Q: What is the target?

A: A VOC family protein from the Terrabacteria group, possibly just one domain of it. The binder is a nanobody.

Q: Here is the target sequence: MSHRFRLDRIDQVCVVVRDLETALARYWTSLGVGPWRVYTFSAPIVRDMTYRGRPADFAMRVAFAQVGSLMLELLQPLRGPSIYDEFLARCGEGLHHVGLYVPNLDRALQAAQAAGFAVLQSGRGYGLTGDGGFAYLDTEAQLGVIVELIEAPRQRRPPDFTYPPAGGSTEAG

And the starting nanobody: QVQLQESGGGLVQAGGSLRLSCAVSGIIVSKYITYWYRQAPGKQRELVAIIFPKGVTGYADSAKGRFTISRDNTKNTVYLQMDNLKPEDTAVYYCNAEKGDDNYWGQGTQVTVSS

Modelled complex:
């Protein structure tokens, strides 16, 4: 019997923070992690948002940096309720989820549901042409970590800004 | 009442410089995220530069290396130094201050860069 749902790679790791400004500076100055591409995600850029089975209107500011083969995300919630707010209340700042890119979010969600995992939070439309999507699975109690399924857009929007402002470089491998 | 008043715009030749000011009253500007946006005719408004309360700055790709955002807390004023100006920088420039649900906009100042 083959498994209907597989976690066969990890593409993203996310740290939820209270203050993105402080986190950007710390990661850059302490570990040289960057450059960071920063976005504010909210309606209308993100649409069809859900939170624990209900329509929602959450917002967050996110920063992405490549670290080897992984995308590291820093995430500050801006408007809730959201699972990021739940995490901060329960745990404080810390590692929130691991992410997996999937070719088709709807199909991946059908497989995850068949495996017994519900969707905690989801959203769509953050790509340049209104594509892309994400969904967080109810995996923490069974697996010890929240799993996010991500359908990457064909083209990302330009970031709102990058950090650091000048001179940043990423060394090759 | 909160007011954001932009100044320093005008007509300048390509390659020139301008310094925009956003004088703020009614709030302590260093407690807010402050932005410079611009909007050219027929285009969507776009972010140019951002300064956070603790002084972290960021720039859109179009502004990097040419524009500098700064803040003078004693004057409660945010600046945009614009160097090596190009005709495509022609736009109305707006300052914006944001904190939680608070979101305040200035009226804008016109920058026109001639070739």
């Amino acid at each position: 019997m083959s498994h209907r749902f597989r976690l066969d790679r990890i593409d993203q790791v996310c740290v939820v923070v209270r203050d993105l400004e402080t986190a950007l500076a710390r990661y850059w100055t302490s570990l040289g992690v960057g450059p960071w591409r920063v976005y504010t995600f909210s309606a209308p850029i993100v649409r069809d948002m859900t939170y624990r089975g209900r329509p929602a209107d959450f917002a967050m500011r996110v920063a992405f940096a490549q670290v080897g083969s992984l995308m590291l995300e820093l995430l500050q919630p801006l408007r809730g309720p959201s699972i990021y707010d739940e995490f901060l209340a329960r745990c404080g700042e810390g590692l929130h989820h691991v992410g997996l890119y999937v070719p088709n979010l709807d199909r991946a969600l059908q497989a995850a549901q068949a495996a017994g995992f519900a969707v905690l939070q989801s959203g769509r439309g953050y790509g340049l042409t209104g594509d892309g999507g994400f969904a967080y699975l109810d995996t923490e109690a069974q697996l010890g970590v929240i799993v996010e399924l991500i359908e990457a857009p064909r083209q990302r929007r330009p970031p709102d800004f990058t950090y650091p402002p000048a001179g940043g470089s990423t060394e090759a491998g | 009442q909160v007011q954001l008043q932009e100044s320093g715009g005008g007509l300048v030749q390509a390659g020139g410089s301008l310094r925009l000011s956003c004088a703020v009253s009614g709030i302590i500007v260093s407690k807010y995220i402050t932005y410079w946006y611009r909007q050219a005719p027929g285009k969507q408004r776009e972010l140019v530069a951002i300064i956070f309360p603790k002084g972290v700055t960021g720039y859109a790709d179009s502004a990097k290396g040419r524009f500098t955002i700064s803040r003078d807390n004693t004057k409660n004023t945010v600046y945009l130094q614009m160097d090596n100006l190009k005709p495509e920088d022609t736009a109305v420039y707006y300052c914006n201050a944001e904190k939680g649900d608070d979101n305040y906009w200035g009226q804008g100042t016109q920058v026109t860069v001639s070739s």

Where do they meet?

A: Mainly around target D19, the helical E21 and T22, and the strand residues R61 and D160 to Y163. Numbering is sequential along each chain, not by an antibody scheme. All structures and binding outcomes here are computed, not measured.

Q: What does the nanobody mutant V56I/G58S do? In CDR2, V56 lies against target E21 and Y163, with a backbone hydrogen bond to E21. G58 grazes target F161 and T162.

A: Predicted binding is greatly reduced, and no reliable pose emerges. Both mutations add bulk, so crowding is plausible, but their effects cannot be separated.

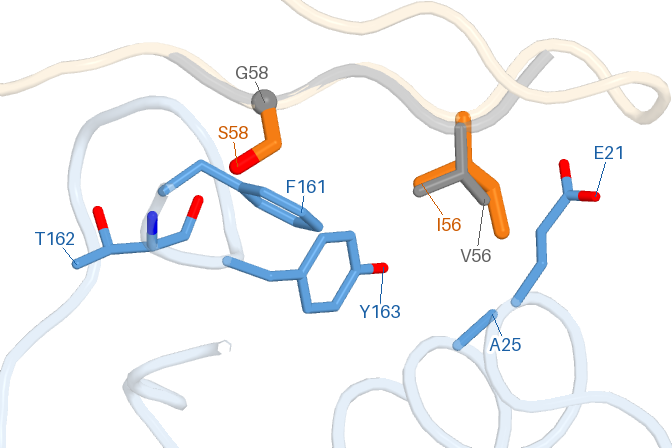
V56I/G58S laid onto the starting pose near target E21 and F161 to Y163, with old side chains gray, new ones orange and target residues blue. Dashes in these pictures mark polar contacts in a single prediction; some don't hold up in repeat predictions, and the text doesn't count them.

Q: What about I50M, where the CDR2 isoleucine rests on target F161?

A: It ranks lower, with an uncertain placement. Methionine is also hydrophobic, but its flexible chain may support the ring less well than branched isoleucine.

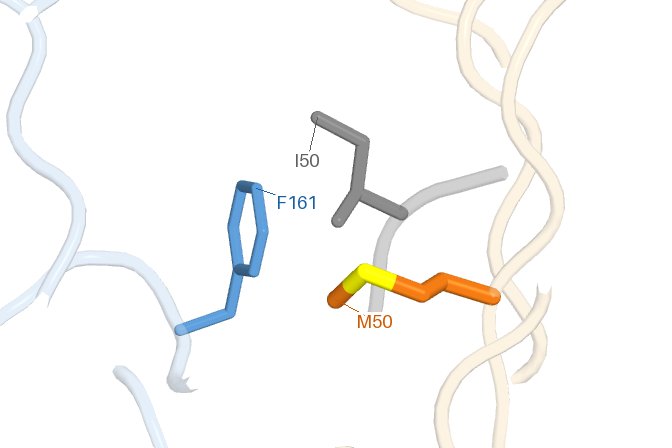
I50M beside target F161.

Q: And G58D, at the glycine skimming target F161 and T162?

A: It comes out far behind in the prediction and has no dependable pose. There may be too little room here for a side chain.

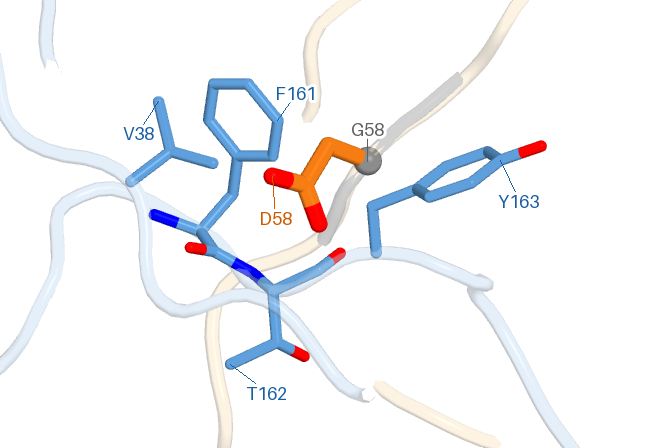
G58D overlaid on the starting pose, near target V38 and F161 to Y163.

Q: How does F52R/T57W fare? In CDR2, F52 sits against target E21 and F161, while T57 brushes target Y163 and P165.

A: It ranks much lower, and its position is unresolved. Losing an aromatic contact or adding a bulky tryptophan could each be responsible.

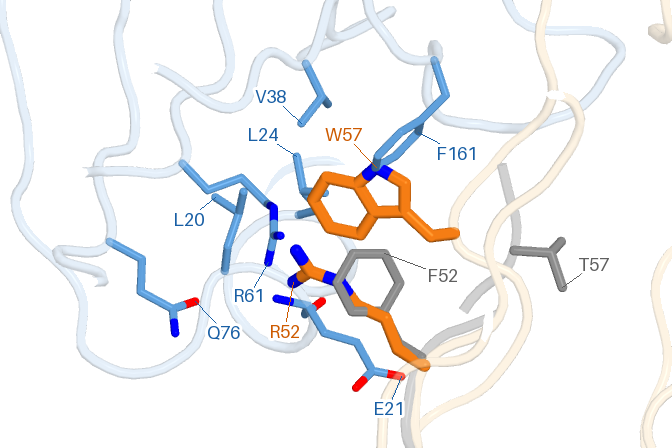
F52R/T57W superimposed on the starting pose, with target residues including E21, R61 and F161.

Q: P53L replaces a CDR2 proline that only just reaches target E21. What happens?

A: Predicted binding is sharply reduced, with no trustworthy pose. So light a contact hardly explains that. Proline restricts the backbone and may help shape the loop.

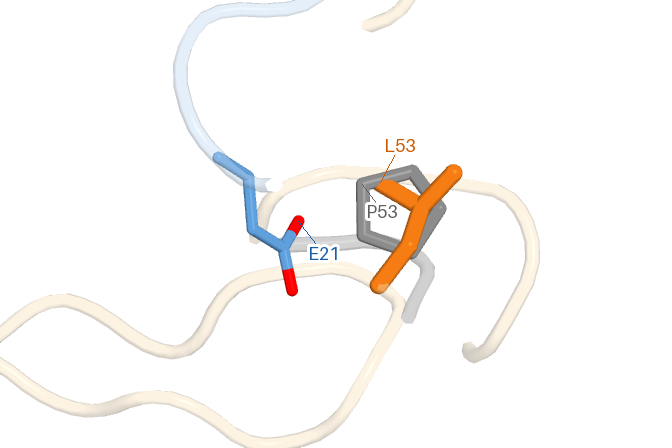
P53L next to target E21.

Q: And F52M/P53L, replacing both that proline and the ring lying against target E21 and F161?

A: It ranks below the starting design, though less severely than P53L alone. The pose remains uncertain, so contacts cannot explain the difference.

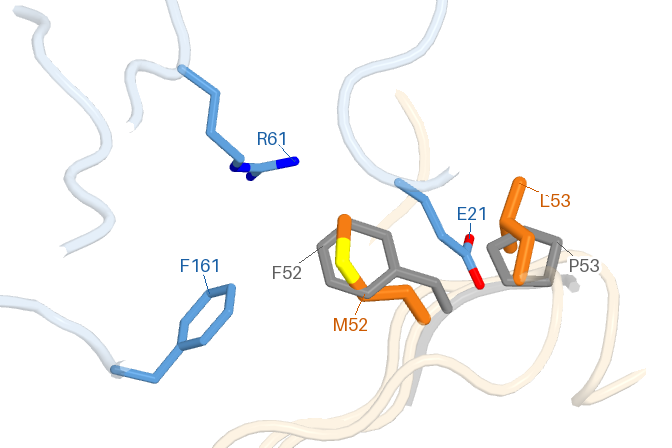
F52M/P53L with target E21, R61 and F161.

Q: What does F52R do alone, at that same contact with target E21 and F161?

A: It falls far behind in the prediction, without a convincing pose, even with T57 intact. Arginine could in principle pair with E21, but the flat, nonpolar ring probably fits better.

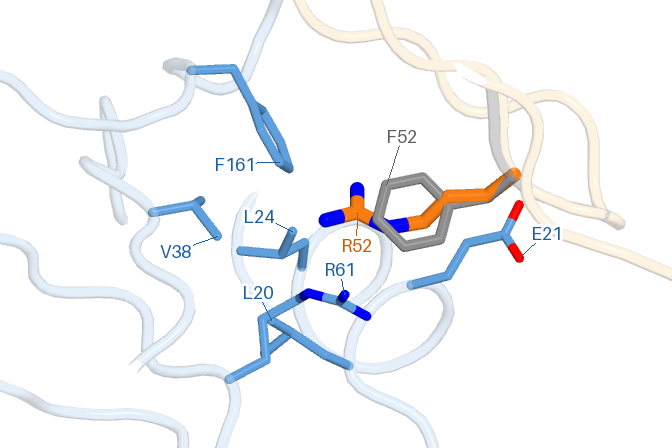
F52R placed on the starting pose, with target residues including E21, R61 and F161.

Q: How about G58T, again beside target F161 and T162?

A: Predicted binding is much reduced, and the nanobody has no clear placement. Neutral threonine fares poorly just as aspartate does, which points to limited space or a backbone shape that needs glycine.

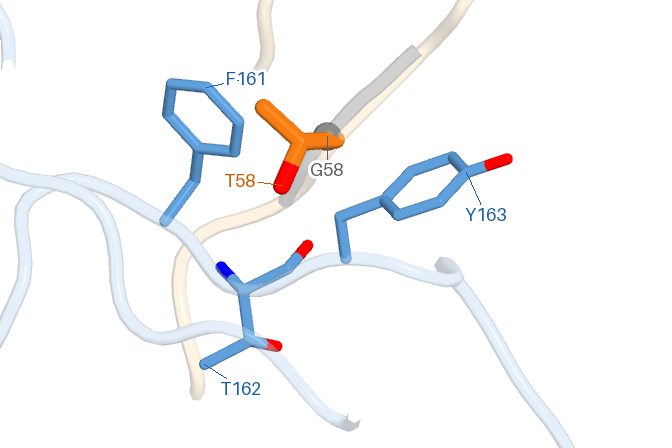
G58T overlaid on the starting pose beside target F161, T162 and Y163.

Q: What about Y35D/T57I? In CDR1, Y35 hydrogen-bonds to target R61, and T57 lightly touches target Y163 and P165.

A: Predicted binding is greatly improved, and this becomes the running best. D35 makes no steady target contact, I57 keeps the same light touch, and D101 in CDR3 now leans on target R79. Removing tyrosine may let CDR3 settle closer, but neither mutation is tested alone, and their own contacts do not explain the gain.

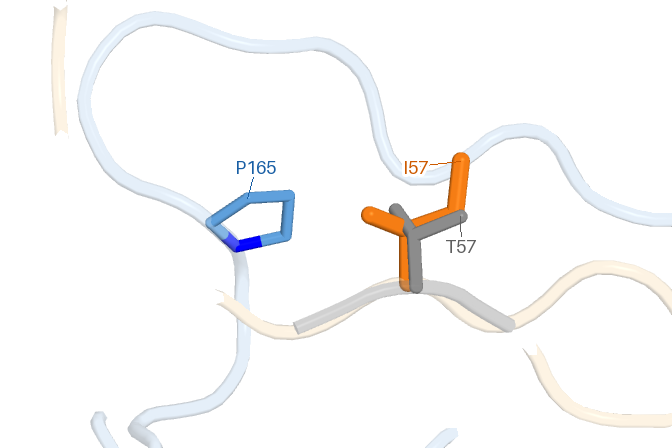
The T57I mutation of this pair, near target P165.

Q: On that background, what does I50L do to the contact with target F161?

A: It ranks far below the running best. L50 still meets F161, but the nanobody's D101 loses target R79. As with methionine, hydrophobicity alone seems insufficient, and isoleucine's shape probably matters.

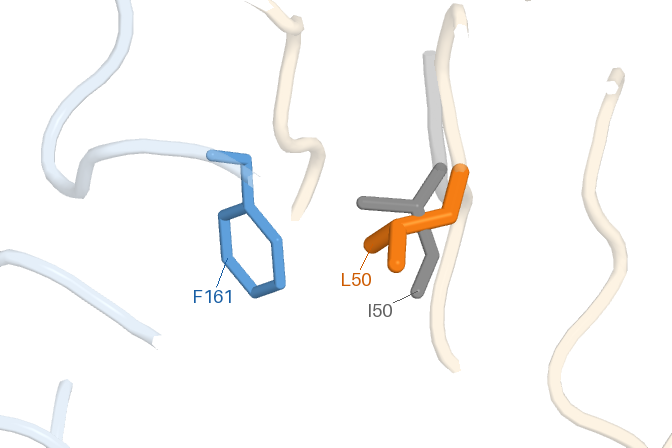
I50L against target F161.

Q: And I33E, where the CDR1 isoleucine grazes target R61?

A: It comes out well behind in the prediction. E33 forms a salt bridge with R61, and nanobody Y59 gains a backbone hydrogen bond with target T162. However, the running best's salt bridge from E98 in CDR3 to R61 disappears, as does the D101 contact with target R79. The new glutamate probably competes for the arginine and displaces CDR3.

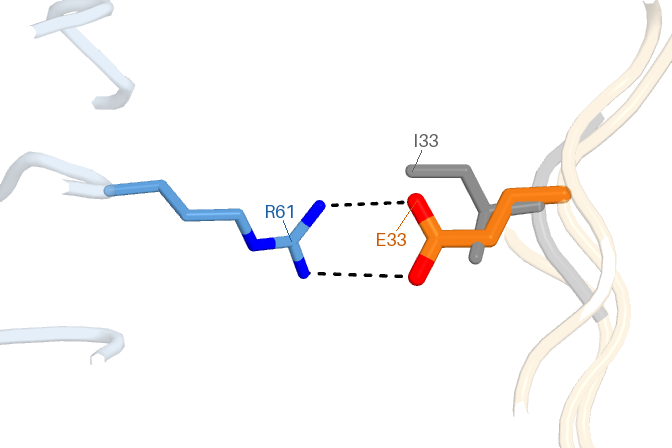
I33E beside target R61.

Q: What about I33V, at the same slight contact with target R61?

A: Predicted binding is improved, so I33V joins Y35D/T57I in the running best. V33 still only brushes R61, and nanobody Y59 loses its contact with target P165. No new contact accounts for the gain, though a smaller neutral residue may leave R61 room to pair with E98.

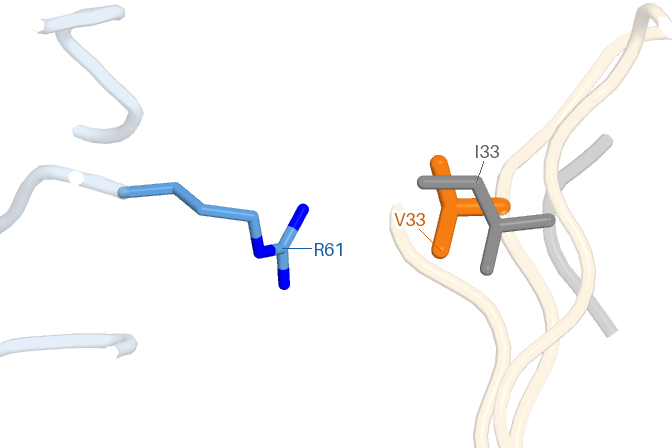
I33V beside target R61.

Q: How does P53R/E98Q fare? P53 skims target E21, and E98 makes that salt bridge with target R61.

A: It ranks much lower. R53 gains a salt bridge with target D19 and a backbone hydrogen bond to E21, while Q98 rests against target L78 and no longer bridges to R61. The new bonds apparently cannot offset losing the proline, the charge at 98, or both.

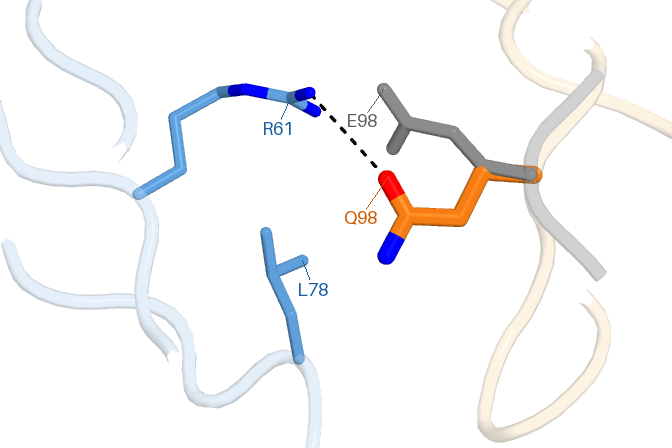
The E98Q mutation of this pair, with target R61 and L78.

Q: And F52L/K54L? F52 now touches target E21, R61 and F161. K54, also in CDR2, forms a salt bridge with target D19, hydrogen-bonds to target T22, and meets E21 through packing and a backbone hydrogen bond.

A: Predicted binding is heavily reduced, leaving no credible pose. Leucine supplies neither the ring nor lysine's charged, hydrogen-bonding tip, and either loss could matter.

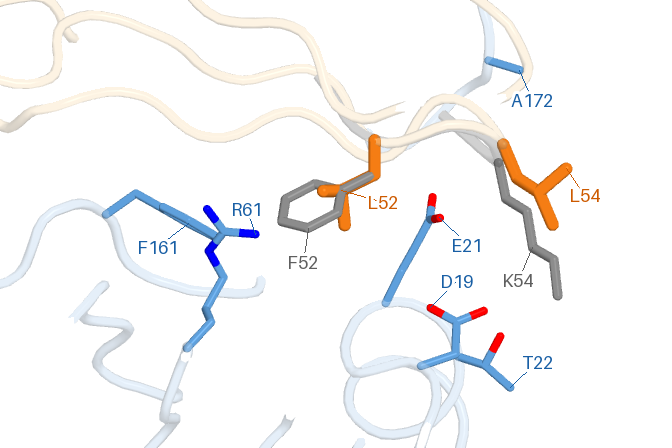
F52L/K54L laid onto the running best's pose, with target residues including D19, E21, T22, R61 and F161.

Q: What about I50D/D101N? I50 supports target F161, and D101 lies against target R79.

A: This mutant lands far behind in the prediction, with its placement unsettled. It puts a charge against a nonpolar ring and removes one beside an arginine. Both seem unfavorable, but their shares are unknown.

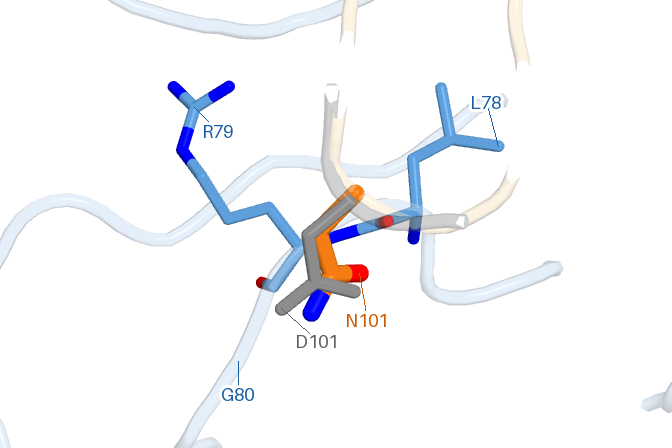
The D101N mutation of this pair, superimposed on the running best's pose near target L78, R79 and G80.

Q: Which design is best overall?

A: I33V/Y35D/T57I, which ranks far above the start and has a confidently predicted interface. Its sequence is: QVQLQESGGGLVQAGGSLRLSCAVSGIIVSKYVTDWYRQAPGKQRELVAIIFPKGVIGYADSAKGRFTISRDNTKNTVYLQMDNLKPEDTAVYYCNAEKGDDNYWGQGTQVTVSS

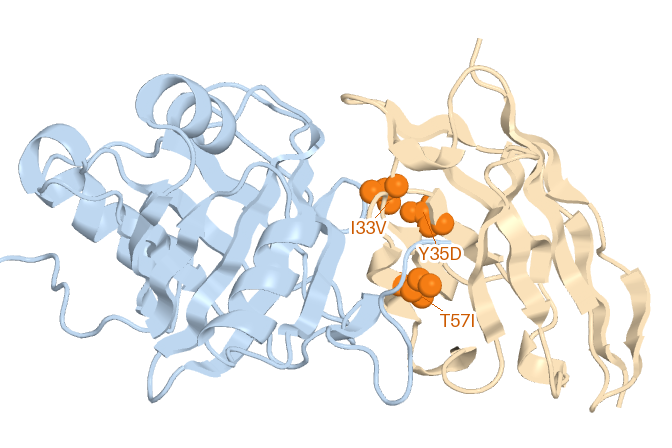
The whole final complex, with the target pale blue, the nanobody pale orange and the mutated side chains as orange spheres.

Q: What does this target want from a binder?

A: The predictions favor a CDR2 with branched I50 and aromatic F52 against target F161, and positively charged K54 reaching target D19 and T22. The backbone from K54 to V56 hydrogen-bonds to target E21, and V56 also meets target Y163. From the framework, L47 touches target D160 and K64 hydrogen-bonds to target T162.

They also favor acidic CDR3 residues, E98 at target R61 and D101 at target R79, alongside a small nonpolar residue at binder position 33 and the D35/I57 pair. Support for K54, V56, E98 and D101 comes from contacts and double mutants only.

They disfavor a side chain at binder position 58, replacing P53, I50 or F52, and a competing acid at 33. An added salt bridge need not improve predicted binding when existing contacts are lost with it.